The target was a molecular chaperone from Enterobacterales, possibly a single domain of it.

Target sequence: MKKNTWIKISALSFAILASASQAESGTTPSVQEQMNGLADLIGSAAFLRDHCGVADIPANKSLSMIAIVTAMDMGWDSREYYPNGESTGMYNAKLDQMGQKVEQSITVDGADVSGTCQSLAANQHIAAFVALAKARG

Starting minibinder sequence: SILKFTDENVDLFELFLKIFYDGVDEGKTEEEIMELIKENGVITEENREFIEKEFEKAMDIVKAKQ

Modelled complex:
Amino acid sequence: MKKNTWIKISALSFAILASASQAESGTTPSVQEQMNGLADLIGSAAFLRDHCGVADIPANKSLSMIAIVTAMDMGWDSREYYPNGESTGMYNAKLDQMGQKVEQSITVDGADVSGTCQSLAANQHIAAFVALAKARG
Amino acid sequence: SILKFTDENVDLFELFLKIFYDGVDEGKTEEEIMELIKENGVITEENREFIEKEFEKAMDIVKAKQ
Repeated sequence: MKKNTWIKISALSFAILASASQAESGTTPSVQEQMNGLADLIGSAAFLRDHCGVADIPANKSLSMIAIVTAMDMGWDSREYYPNGESTGMYNAKLDQMGQKVEQSITVDGADVSGTCQSLAANQHIAAFVALAKARG
Repeated sequence: SILKFTDENVDLFELFLKIFYDGVDEGKTEEEIMELIKENGVITEENREFIEKEFEKAMDIVKAKQ
């Protein structure tokens, strides 16, 4: 049971972020894969803020905008993330909602809060995103 | 010298994205889009470097998909 809990948490879509950074790949993940990876970053940072006592992680509106910047830095087209009827380039409510669902999922699955906090904080992609979020504060 | 995402700076970045993406969807040139960004008061002394870098990245993304 405890081994499987760690495996489930570590199965978040962070492999997509690693693949996007490799020049040899040359392949852009699908829009859904991109949004899943960004939502995983937002939700993990929010969990660290809300349940792990990590200081200086901003509110989800800011996390969502930092995620948009991260996507653009990877060469991803963030226009693709906006649902029909929303103004292109405005606050992305869908991405924010996806991030909230990720935080809720981690909360439900993370019976061992201390171990969950350690695992999330140790993930290199989460740590980099959190460092950026703190710097932009 | 990283730009802080204060409420004002986030609001300006949202406005930047709206003008940029609306401009692309309407077929405006890179120059026309930048002029609209300037005319709408998006750029401040604090955010100029950030906005200019993000504009360049966003234009590169659009050009790569054309």

Every structure and outcome described here was predicted by computation, and none was measured.

The first round made K18M and I19T in the binder's first helix. K18 had rested against target M90, while I19 had no lasting contact. The variant ranked higher and became the running best. M18 lay against target G89 and M90, T19 stayed off the interface, and binder E14 gained a hydrogen bond to the backbone of target Y91. Uncharged methionine plausibly suited this loop better than lysine, though neither mutation was tested alone.

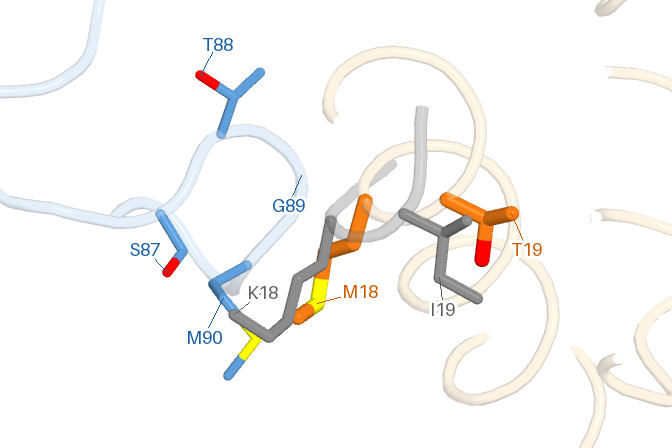
K18M and I19T near target residues S87 to M90, with old side chains gray, new ones orange and target residues blue. Here and below, any dashes link polar atoms that lie close in one sampled model; the text follows the consensus of the predictions, so the two can differ.

Round two paired E14N with I61K in the third helix. Besides its hydrogen bond, E14 had touched target M65 and G89, while I61 had sat against target M72, G75, W76 and D77. The ranking hardly moved, and neither mutation was kept. Both new side chains only grazed the target, but binder D11 formed a salt bridge with target K61, one of several gains that may have offset the losses.

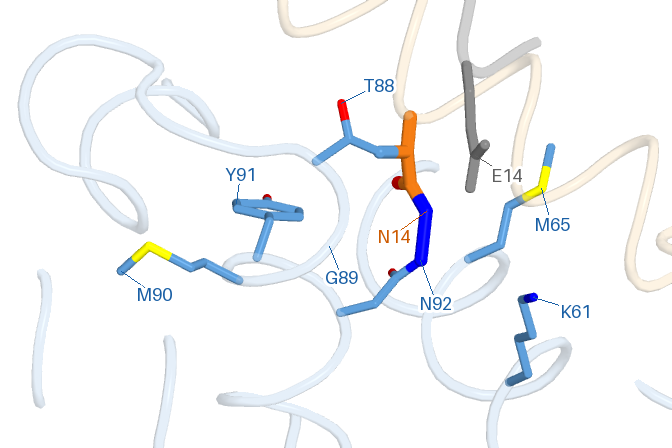
E14N with target residues including M65, T88, Y91 and N92.

Round three tried F5M at the start of the first helix, where the ring had contacted target M65, I66, V69 and R136. By the model, this design was less likely to bind. M5 kept the backbone hydrogen bond and packing with R136 but lost the other partners, suggesting that a flexible chain covered this hydrophobic patch poorly.

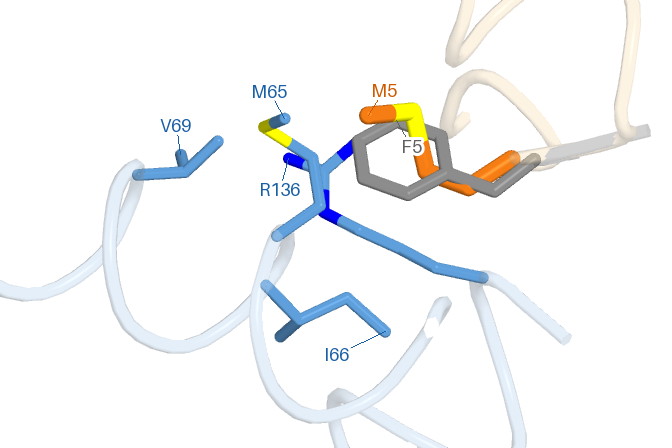
F5M beside target M65, I66, V69 and R136.

In round four, I61N replaced the isoleucine lying against target M72 and the G75 to D77 loop. It ranked far lower. N61 hydrogen-bonded to the backbone of M72 and W76 and packed only against G75. Those bonds probably did not repay the cost of stripping water from a short polar side chain, which lacks even lysine's hydrocarbon stem.

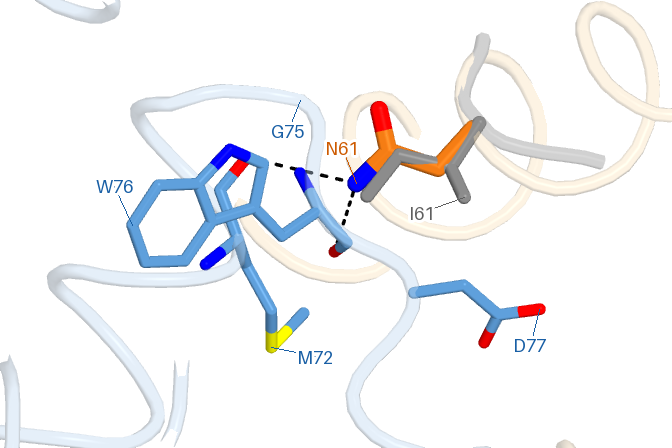
I61N beside target M72, G75, W76 and D77.

Round five combined F5L, at the hydrophobic patch, with Y21F, whose tyrosine had leaned from the first helix onto target R79 and T88. Predicted binding became much less likely. F21 kept both partners, whereas L5 lost target M65 and V69, and binder L3 and K4 lost their hydrogen bonds to the target. That pointed toward position 5 without clearing Y21F.

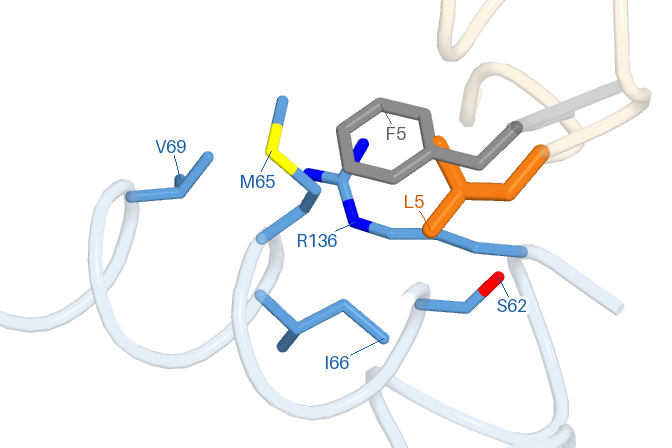
F5L among target S62, M65, I66, V69 and R136.

Next came V62I, at a third-helix position that only brushed target R79. It ranked level with the running best and was set aside. Isoleucine brushed the same residue, so its extra carbon apparently added little.

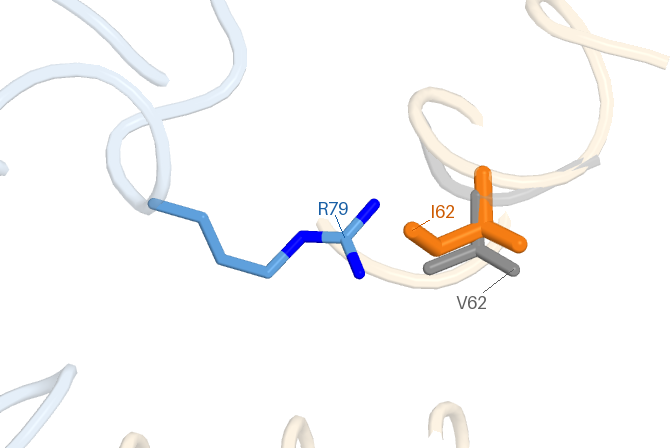
V62I near target R79.

Round seven made F5Q, putting a polar amide where the ring had met target M65, I66, V69 and R136. The design ranked far lower, and the model could not place it reliably. At this stage the binder seemed to depend on the ring's packing, although there were no trustworthy new contacts to inspect.

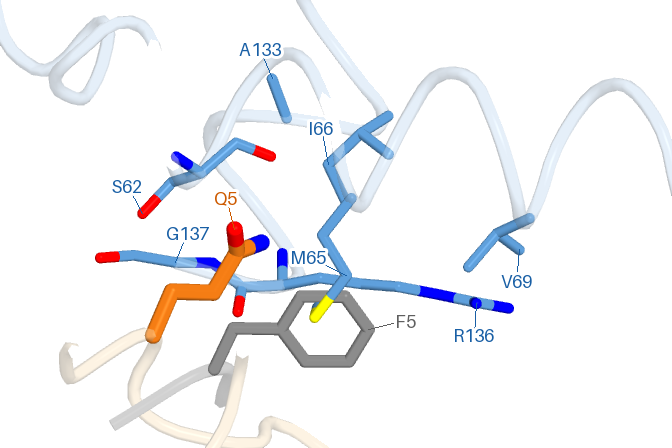
F5Q with target residues including M65, I66, V69 and R136.

Round eight brought F5M and I61K together, altering the contacts around target M65 and W76 at opposite ends of the interface. By the model, binding was far less likely, and no dependable arrangement emerged. Loosening both ends at once may have left too little to hold the binder in place.

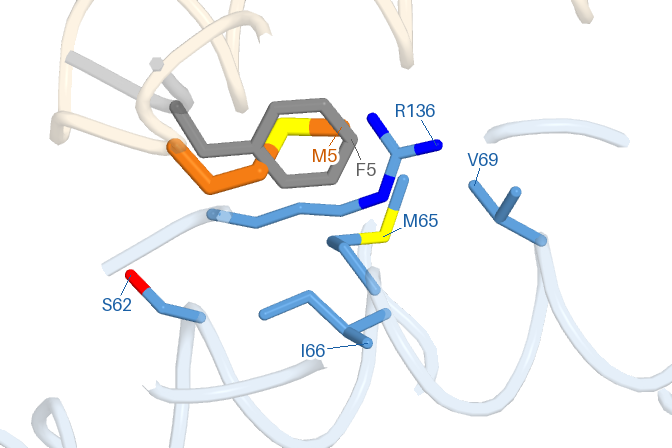
F5M near target S62, M65, I66, V69 and R136.

In round nine, E14P removed the glutamate that touched target M65 and G89 and bonded to the Y91 backbone. This ranked far lower, with the binder's placement uncertain. Since asparagine had been tolerated here alongside I61K, the likelier problem was proline itself, which cannot donate the backbone hydrogen bond that a helix needs.

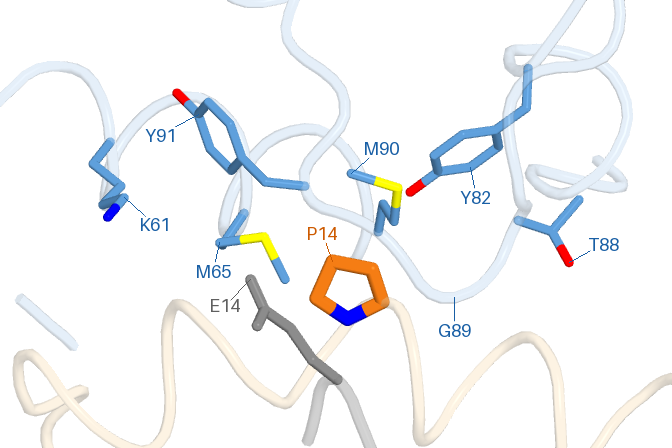
E14P with target residues including M65, G89, M90 and Y91.

Round ten introduced E54Y in the third helix, where the glutamate had sat close to another negative charge, target D73. The variant ranked higher and became the running best. Y54 packed against target V69, M72 and D73 and hydrogen-bonded to D73. Replacing repulsion with a broad contact probably outweighed two losses, the salt bridge from binder K57 to D73 and the hydrogen bond from binder E14 to target Y91.

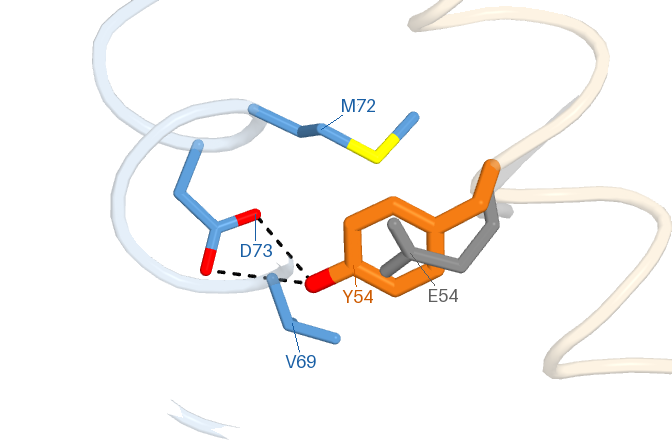
E54Y beside target V69, M72 and D73.

Round eleven changed that tyrosine with Y54K and added F50D, one turn earlier, where phenylalanine had touched target R136. The pair ranked far lower and gave no reliable complex. Although both new charges looked complementary to nearby target residues, they apparently could not replace the packing of two rings. The blame could not be divided between them.

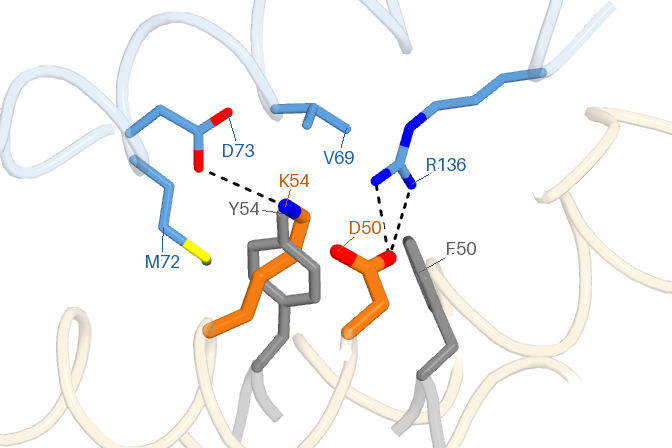
Y54K and F50D with target V69, M72, D73 and R136.

Round twelve tested K65R near the binder's C-terminus, where lysine had formed salt bridges with target D77 and E80. The model found binding about equally likely, so lysine stayed. R65 bridged only to D77, suggesting that one such pairing was enough here.

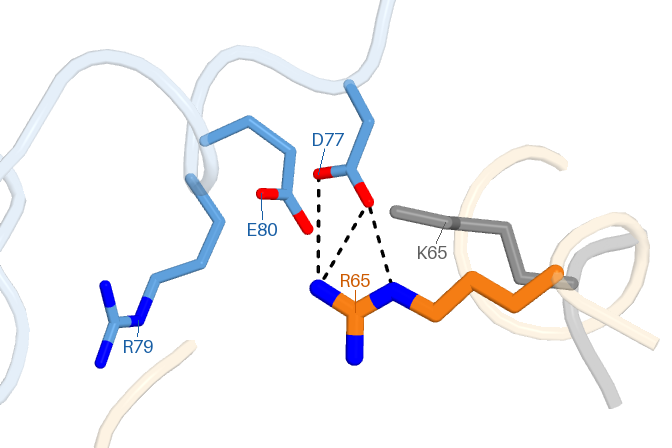
K65R near target D77, R79 and E80.

In round thirteen, A58F enlarged a third-helix residue that had scarcely reached target M72. The result ranked far lower. F58 did pack against M72, but binder L17 lost that residue, and binder F5 and E14 lost target M65. The ring may have acted as a wedge, lifting the first helix away.

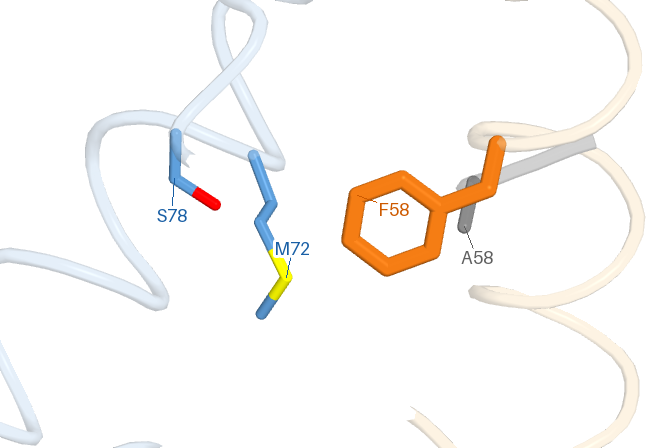
A58F beside target M72 and S78.

Round fourteen joined L3N, in the opening loop, to F13K, in the first helix. The L3 backbone had bonded to target R136, and F13 had covered target M65 and V69. The variant was much less likely to bind, by the model, and could not be positioned with confidence. A charge forced onto hydrophobic surface was a plausible cause, though F13K was not tested separately.

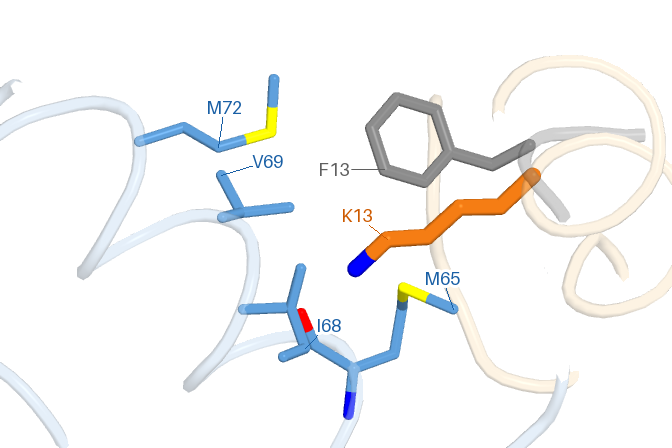
F13K, with the variant laid onto the earlier design's pose, near target M65, I68, V69 and M72.

Round fifteen made F5V and E14W. F5 had still spanned target M65, I66, V69 and R136, while E14 had touched target M65 and G89. The ranking was essentially unchanged, and the pair was dropped. V5 met target S62, I66 and A133, and W14 spread across target M65, I68, M90 and Y91. Its larger surface may have balanced the loss of the F5 ring and of the hydrogen bonds from binder L3 and K4.

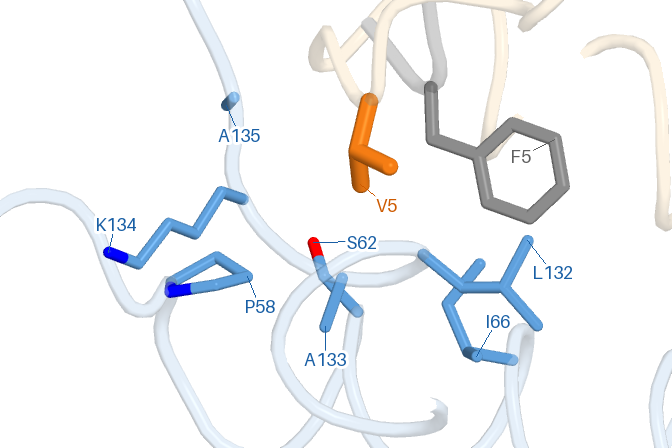
F5V with target residues including S62, I66 and A133.

Round sixteen tried I61L at the contact with target M72 and G75 to D77. It ranked about the same, and isoleucine remained. L61 kept only D77, so the full set of contacts seemed dispensable in this design, at least with a hydrophobic, helix-friendly replacement.

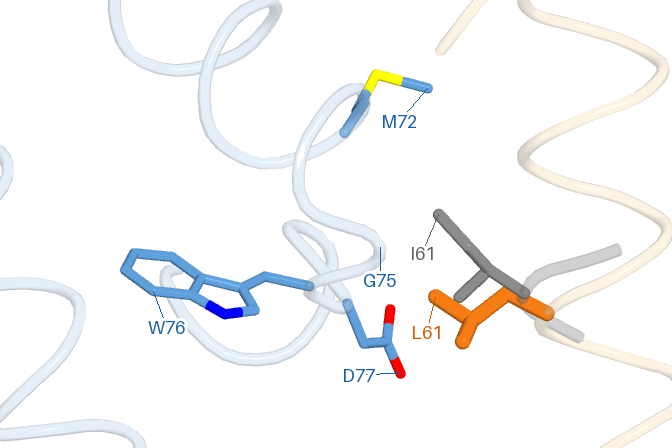
I61L beside target M72, G75, W76 and D77.

Round seventeen repeated F5Q, again removing the ring from target M65, I66, V69 and R136, now in a binder carrying Y54. It ranked higher and became the running best. Q5 made no persistent contact, and binder I2, L3 and K4 lost contacts with target A135 and R136. Meanwhile binder V10 reached target S62, binder K57 met target D73, and binder E14 regained its bond to target Y91. Y54, the only difference from round seven, probably anchored the binder well enough to free its N-terminus. The contacts did not fully explain why that release helped.

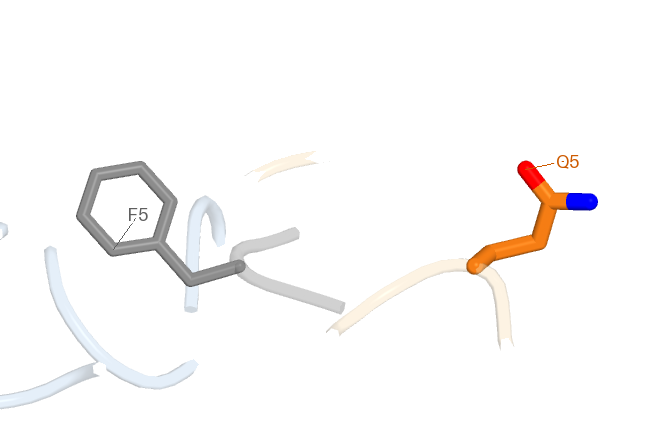
F5Q, with the old binder laid onto the new pose and no target residue near enough to draw.

Round eighteen combined I61P and K65Q. I61 had rested on target M72 and the adjoining loop, and K65 had paired with target D77 and E80. The design ranked far lower. The binder shifted, P61 touched only D77, and Q65 made hydrogen bonds to target D77 and R79 in place of the salt bridges. Helix distortion and the lost charge could each have contributed.

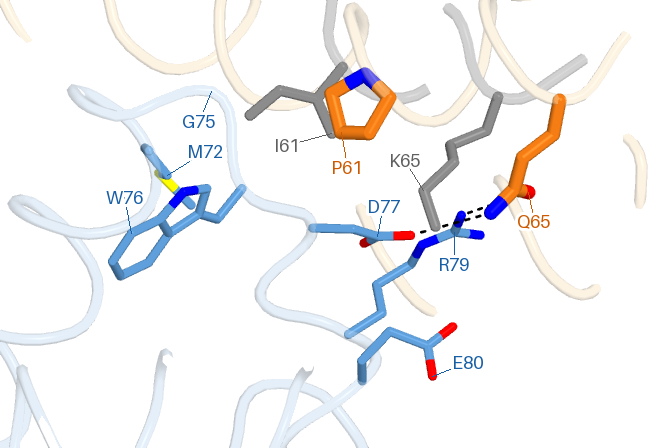
I61P and K65Q with target residues including M72, W76, D77, R79 and E80.

The best design overall came from round seventeen. It carried F5Q, K18M, I19T and E54Y, ranked far higher than the start, and had a confidently predicted interface.

Final sequence: SILKQTDENVDLFELFLMTFYDGVDEGKTEEEIMELIKENGVITEENREFIEKYFEKAMDIVKAKQ

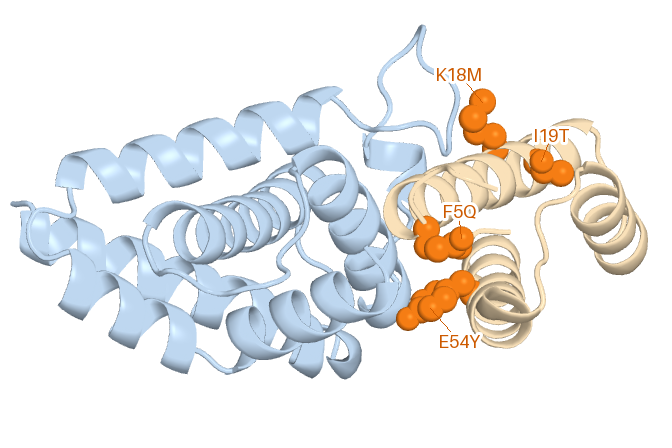
The whole final complex, with the target pale blue, the binder pale orange and the side chains changed by F5Q, K18M, I19T and E54Y as orange spheres.

The predictions favored a binder that covered target M65, V69 and M72 with hydrophobic side chains, supplied by V10, F13, L17, F50 and Y54. The clearest single gain was tyrosine at binder position 54, which also offered target D73 a hydrogen bond. Binder E14, M18 and Y21 lined the target loop from T88 to Y91, and position 61 suited isoleucine or leucine. Complementary charges sat at the edges, with binder D11 facing target K61 and binder K65 facing target D77 and E80. Binder position 5 depended on context, favoring phenylalanine before Y54 arrived and glutamine afterward.

On the binder, the predictions argued against proline within the contacting helices, a bulky ring at 58, asparagine at 61 and a negative charge at 54. Paired mutations also cautioned against trading the aromatic residues at 13, 50 and 54 for charged ones.